Target, the pyruvate/ketoisovalerate oxidoreductase catalytic domain-containing protein from Bacillota: MTMLEEIIIAGFGGQGVMSMGQLLAYAGMFEDKHVSWLPSYGPEQRGGTANCAVVISHDLIGSPLVSRASTAMVLNNPSFEKFEPMVKAGGLLIVDTSLVTLDSTRDDITIIKINATELAIELGNKRIANMILIGAFLEQSKILGMESIMESLKKVLSPEKHHLLEVNHKALLKGTVLVQKQVGFTG

Starting design, a 67-residue minibinder: NRRRKIRREARIYQLELQILQHEIKYLKELQKNSKEGSKEIDKELKKVEKEYKEVMKEYEKFLKENQ

Co-folded model of the target and the binder:
């Protein structure tokens, strides 16, 4: 009953990091959870580092700051270096291996590696790679439903991009299937 | 429960306004610290400020309609 998810999403500016965080935040709101969303930009302007913290909880949130993450989603090598150590024991690290060349040596967390950019290109739009990562997160964590994410996506996408809802849904589903296959193959 | 749904929708408006406020704050910091790239920043800031005003207007309408 005391659900608390402390999520870090990090990469370079322009990689959709802020949008990924907004997507999760709205979805949490649509499910009547307590949510905070806290963005951060690096000292390099638009092209610099970007991250956001999303806290989703059944209880009131005392601080939007995340010092130990239940989940980190990392989209470049600098973010991997900074945030992989911040994942709690028993937590989740999601890595886009199209963009990250580093490997974790942690044996106390779940690590999901997805070649998300190549898969997104297969689906017709490399900009939906983030949805494949989000789909993997949804399946592994089970904290948010697909229906809430799709409703959230309508808020995050500008109206002229609503024609992309279907391909984003396919990307989300691709992410869920990849996790399901990994769980079924470990036994 | 109609009142719970109204409160939830109000919180969603508040989150959207919070997001836009953070974007405005960030763009104003970039604008203040930028020496020569300010035209692109100025355009984006105007766009986000317009969006903030439109969402605030929608929120105020929502509150009136659900008094």
């Amino acid at each position: 009953m005391t659900m608390l998810e402390e999520i870090i999403i990090a990469g370079f500016g322009g990689q959709g990091v802020m949008s990924m965080g907004q997507l999760l935040a709205y979805a949490g709101m649509f499910e009547d959870k307590h949510v905070s969303w806290l963005p951060s930009y690096g000292p390099e302007q638009r092209g610099g580092t970007a991250n956001c913290a999303v806290v989703i909880s059944h209880d009131l949130i005392g601080s939007p700051l995340v010092s130990r993450a239940s989940t980190a989603m990392v989209l470049n090598n600098p973010s991997f270096e900074k945030f992989e150590p911040m994942v709690k024991a028993g937590g989740l690290l999601i890595v886009d291996t199209s963009l990250v060349t580093l490997d974790s040596t942690r044996d106390d967390i779940t690590i999901i590696k997805i070649n998300a950019t190549e898969l997104a290109i297969e689906l017709g739009n490399k900009r939906i790679a983030n949805m494949i990562l989000i789909g993997a997160f949804l399946e592994q964590s089970k904290i948010l439903g697909m229906e809430s994410i799709m409703e959230s996506l309508k808020k995050v996408l500008s109206p002229e991009k609503h024609h992309l809802l279907e391909v984003n849904h396919k990307a989300l589903l691709k992410g869920t299937v990849l996790v399901q296959k990994q769980v079924g193959f470990t036994g | 429960n109609r009142r719970r749904k109204i409160r939830r929708e109000a919180r969603i408006y508040q989150l959207e306004l919070q997001i836009l406020q953070h974007e405005i704050k960030y763009l104003k910091e970039l604008q203040k610290n930028s020496k020569e790239g300010s035209k692109e920043i100025d355009k984006e800031l105007k766009k986000v400020e317009k969006e903030y005003k439109e969402v605030m207007k929608e929120y105020e309408k929502f509150l009136k309609e659900n008094q």

The site combined a helical surface of the target (Q22, A25, Y26, M29 and F30, with K155 from another helix), the loop residue D32, and the strand residues V35, W37, P39 and Y41. All structures and effects on binding described here were computed, and none was measured.

The binder laid its first helix across this site. At one end, its R8 formed a salt bridge with target D32 and a hydrogen bond to the backbone of F30. In the middle, binder I12, L15 and I19 gathered around target Y26, while binder E16 paired with target K155 and binder Q18 hydrogen-bonded to the backbone of target W37. Farther along, binder H22 lay against target W37 and P39, and binder Y26 against target Y41.

The first round tried E44S in the binder's second helix, which left predicted binding essentially unchanged. Neither glutamate nor serine made a lasting contact with the target, and the starting design remained the running best.

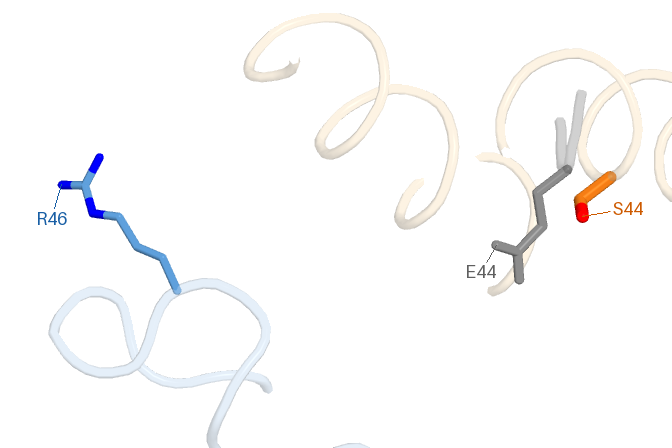
E44S near target R46, with the old side chain in gray, the new one in orange and target residues in blue. In every panel, a dashed line is a polar contact in that particular model; the text counts only contacts that most of the models share.

Round 2 combined R8I, I19W and E23Q, and the result was expected to be a weaker binder. No reliable placement on the target emerged. Isoleucine could not reproduce the arginine's salt bridge to target D32, and tryptophan may have been too large for the space I19 filled among target Q22, Y26 and W37. Binder E23 had only grazed target Q22. The loss could not be assigned to any one edit.

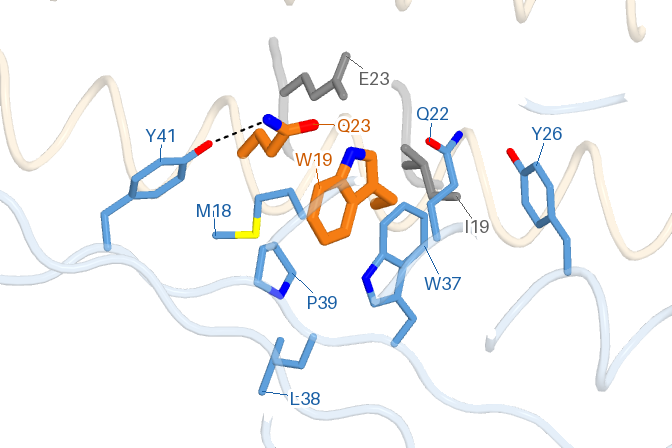
I19W and E23Q, with target residues including Q22, Y26, W37 and P39.

R8Y, made alone in round 3, was computed to be strongly unfavorable. The arginine had engaged both target D32 and the backbone of F30, and with tyrosine the docking became uncertain. Like isoleucine, tyrosine lacks a positive charge, which suggested that this end of the helix relied on a basic group reaching the aspartate.

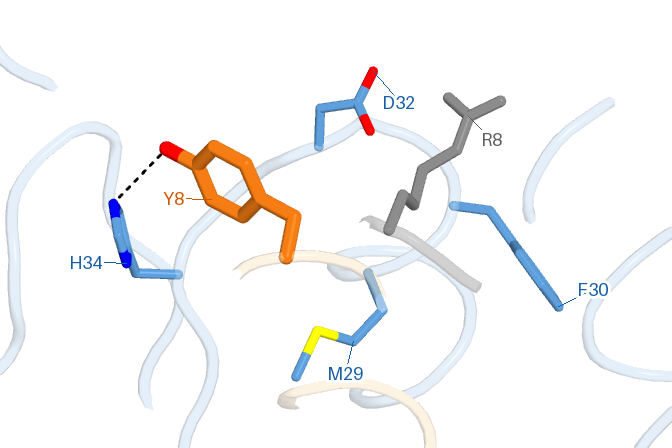
R8Y beside target M29, F30, D32 and H34.

Round 4 introduced E16Y, giving a design expected to be a much weaker binder. The glutamate had rested on target Y26 and formed a salt bridge with K155, whereas the variant had no dependable binding mode. An aromatic ring apparently could not make up for the missing carboxylate.

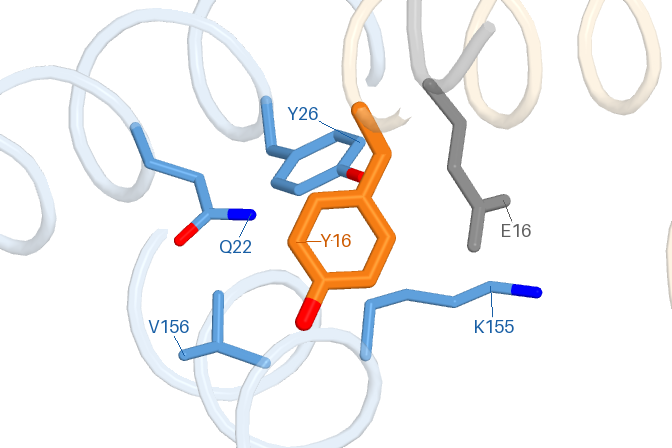
E16Y with target Q22, Y26, K155 and V156.

In round 5, the binder edit Y26H was computed to be favorable, and it became part of the running best. Both rings packed against target Y41, so the contacts alone did not explain the gain. The smaller, more polar imidazole may simply have suited this edge of the interface better.

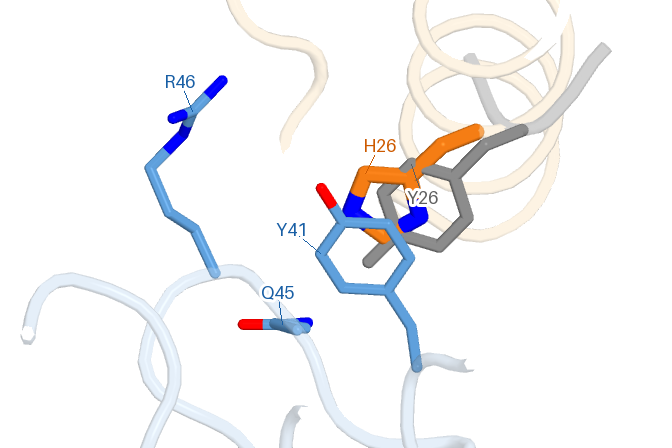
Binder Y26H near target Y41, Q45 and R46.

With I12M in round 6, the design was expected to be a weaker binder. In the running best, isoleucine sat against target Y26, M29 and F30. Methionine kept those neighbors and also reached K155, so extra reach did not mean a better fit. A compact, branched side chain perhaps filled this hydrophobic patch at less cost in flexibility.

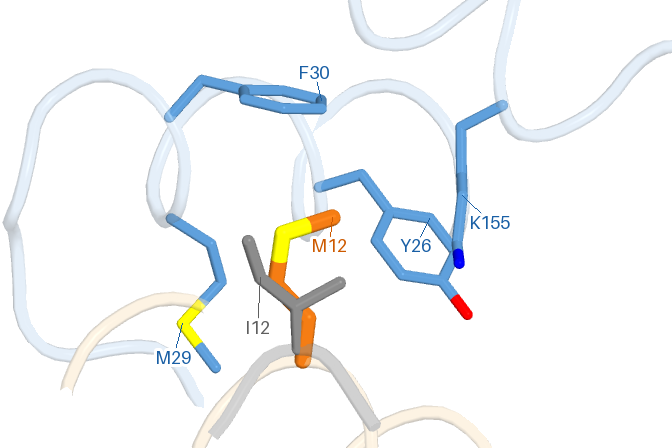
I12M among target Y26, M29, F30 and K155.

Round 7 tested H26V, which was computed to be unfavorable. Histidine had packed against target Y41, while valine hardly reached it. Since tyrosine had made that contact too, the position seemed to need a ring's length and flat face, and H26 stayed.

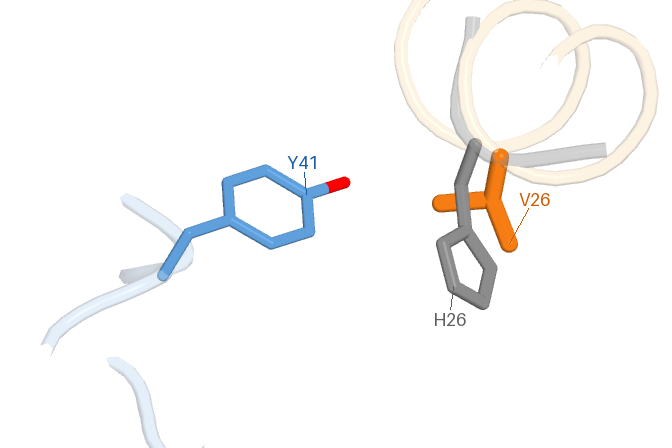
H26V opposite target Y41.

L30N, in round 8, made no appreciable difference to predicted binding and was not kept. The position lay one helical turn beyond binder H26, where neither leucine nor asparagine engaged the target steadily.

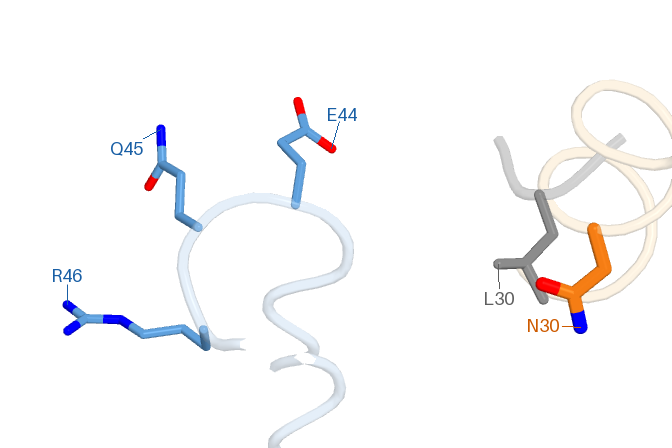
L30N near target E44, Q45 and R46.

Round 9 repeated E16Y, now with H26 in place, and it was again computed to be strongly unfavorable. The glutamate's salt bridge to target K155 was given up, and the binder could not be placed with confidence. The histidine farther along the helix had not made that interaction dispensable.

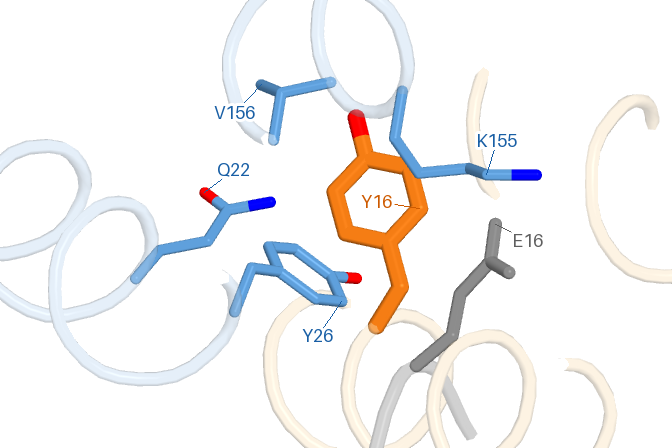
E16Y in the H26 design, with target Q22, Y26, K155 and V156.

E16I followed in round 10 and was expected to yield a far weaker binder. It too left the docking unresolved. Isoleucine is much smaller than tyrosine, so ring bulk was an unlikely common cause. The simpler inference was that both replacements deprived target K155 of its acidic partner.

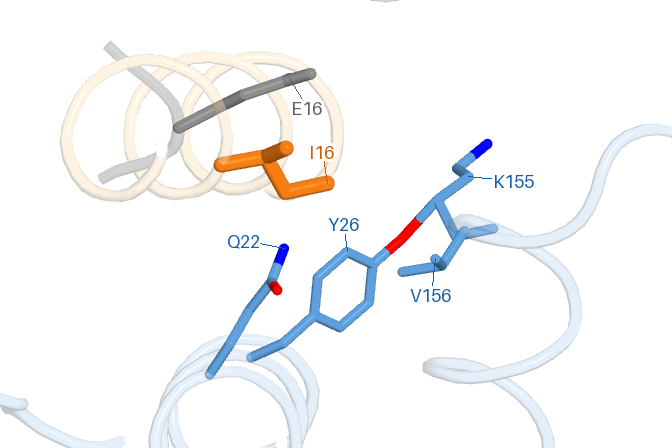
E16I with target Q22, Y26, K155 and V156.

In round 11, L15W was computed to be highly unfavorable. Leucine had nestled against target A25, Y26 and M29, but with tryptophan no convincing complex formed. The fused rings were probably too large for this spot in the middle of the interface.

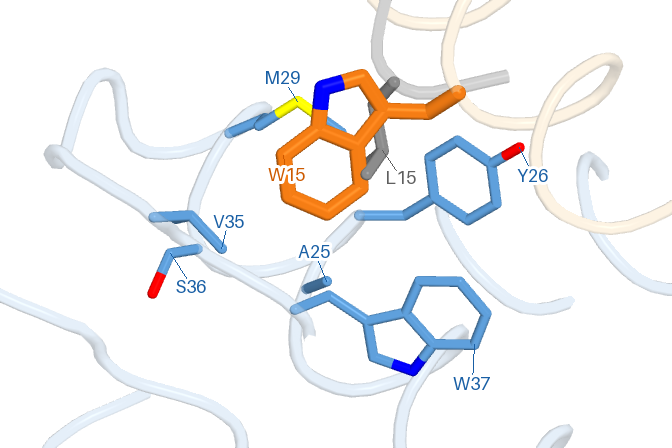
L15W with target A25, Y26, M29, V35, S36 and W37.

Round 12 brought Q14K, which was computed to be about neutral and was not adopted. Neither side chain held on to the target. Binder I12 lost its contact with target M29, with no evident consequence.

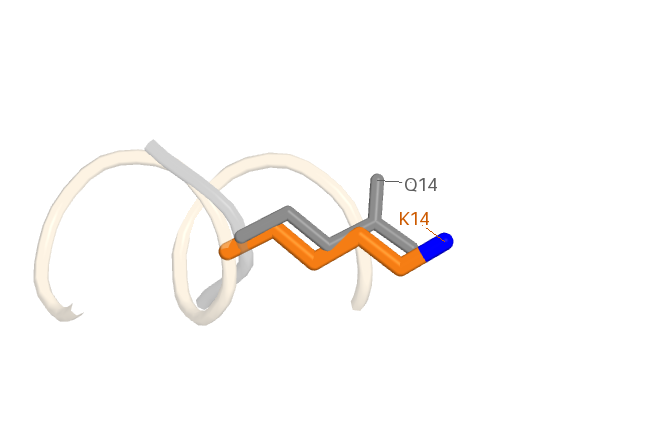
Q14K, with no target residue close enough to be drawn.

L15F, in round 13, produced a design expected to be a stronger binder, and this became the running best. Phenylalanine retained leucine's contacts with target A25, Y26 and M29 and added Q22 and W37, linking the target's helix to its strand. Set beside the tryptophan result, this suggested a hollow with room for a single ring but not for a fused pair.

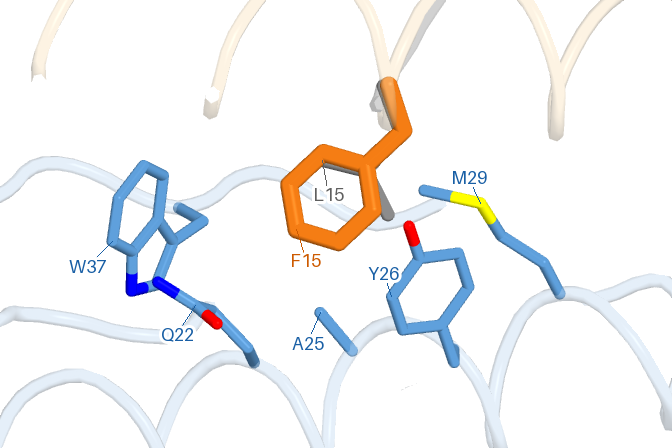
L15F among target Q22, A25, Y26, M29 and W37.

Round 14 made E16D, H22V and N33Q together, a combination computed to be favorable, and all three were carried forward. Aspartate preserved the salt bridge to target K155 and added a hydrogen bond to target Y26, consistent with a need for an acid at this position. Binder H22 had been touching only target P39 in the running best, whereas valine packed against both W37 and P39, a sensible setting for a small hydrophobic group. Position 33 had no steady target contact before or after. The new contacts made the first two edits plausible contributors, but none was tested alone.

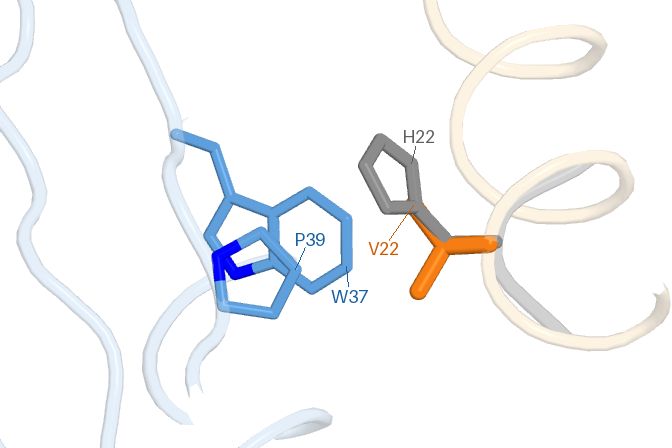
H22V against target W37 and P39.

After I19M in round 15, the design was expected to be a much weaker binder. Methionine touched the same target residues as isoleucine (Q22, Y26 and W37), but the whole binder shifted. Its F15 lost target Q22 and W37 and met V35 instead, and its R4 lost contact with target D32. A new salt bridge from binder R11 to target D32, and a contact between binder H26 and target P39, did not compensate. Isoleucine's short, branched shape probably helped seat the helix, a reading also compatible with the earlier variant containing I19W.

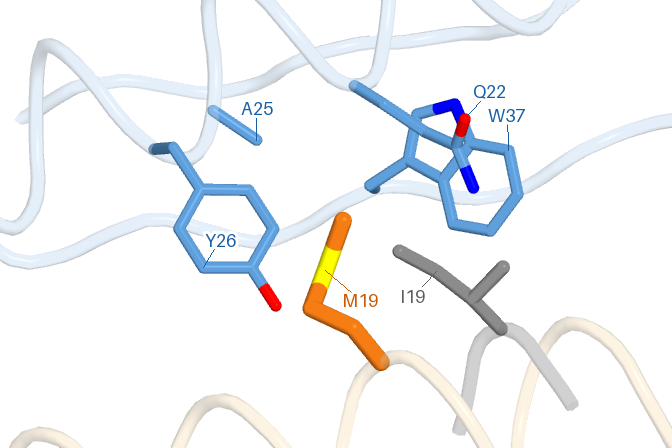
I19M with target Q22, A25, Y26 and W37.

K39P, in the binder's second helix, had little effect on predicted binding in round 16, and the running best stood. Neither residue had a persistent target contact. Proline can disrupt a helix, so a neutral result at the interface said little about the stability of the fold.

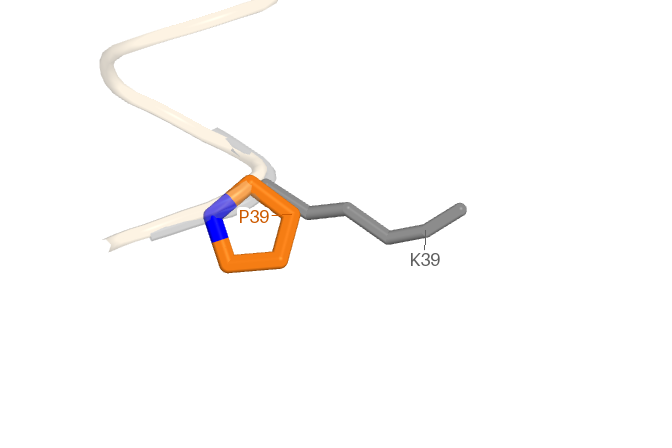
K39P, with no target residue near enough to be shown.

Round 17 tried F15M, which was computed to be unfavorable. Methionine still touched target Y26, M29 and W37 but lost Q22 and A25. Its slender chain seemed to fill the hollow less completely than the phenyl ring, and F15 was retained.

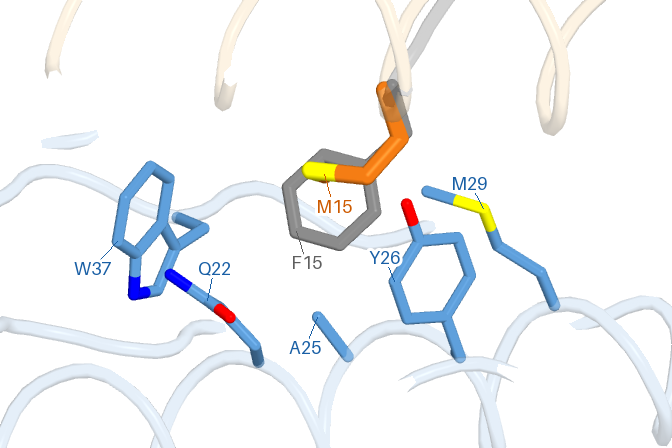
F15M among target Q22, A25, Y26, M29 and W37.

The best design overall was the one from round 14, which differed from the start by L15F, E16D, H22V, Y26H and N33Q. It had a confidently modelled interface and was expected to be a far stronger binder than the starting design.

Final design: NRRRKIRREARIYQFDLQILQVEIKHLKELQKQSKEGSKEIDKELKKVEKEYKEVMKEYEKFLKENQ

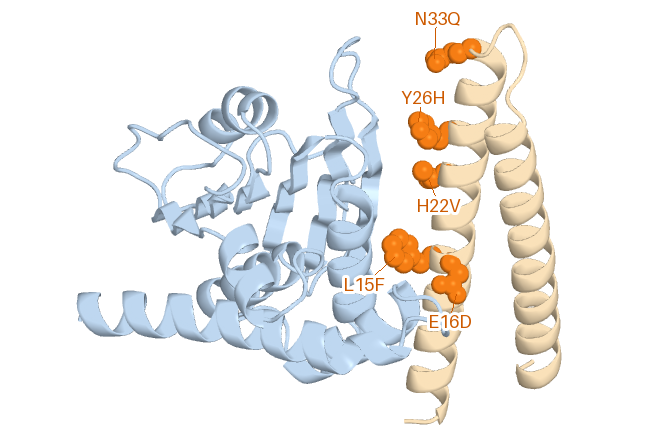
The whole final complex, with the target in pale blue, the binder in pale orange and the side chains that differ from the start as orange spheres.

For this target, the predictions favored a helix with a closely fitted hydrophobic center flanked by charged anchors. At the center, they preferred phenylalanine at binder position 15, spanning target Q22, A25, Y26, M29 and W37, with isoleucines at 12 and 19 on either side. The anchors were an arginine at binder position 8 for target D32 and an acid at 16 for target K155. Along the target's strand, the best design placed Q18 at the backbone of W37, V22 against W37 and P39, and H26 against Y41. Histidine was preferred there to tyrosine or valine, while D16 and V22 were supported only as part of a combined change, and Q18 was never varied.

The changes to avoid, by these predictions, were removing the charge at binder position 8 or 16, overfilling 15 with tryptophan, and putting flexible methionine at 12, 15 or 19. Single edits at positions without steady target contact (14, 30, 39 and 44) offered no computed gain.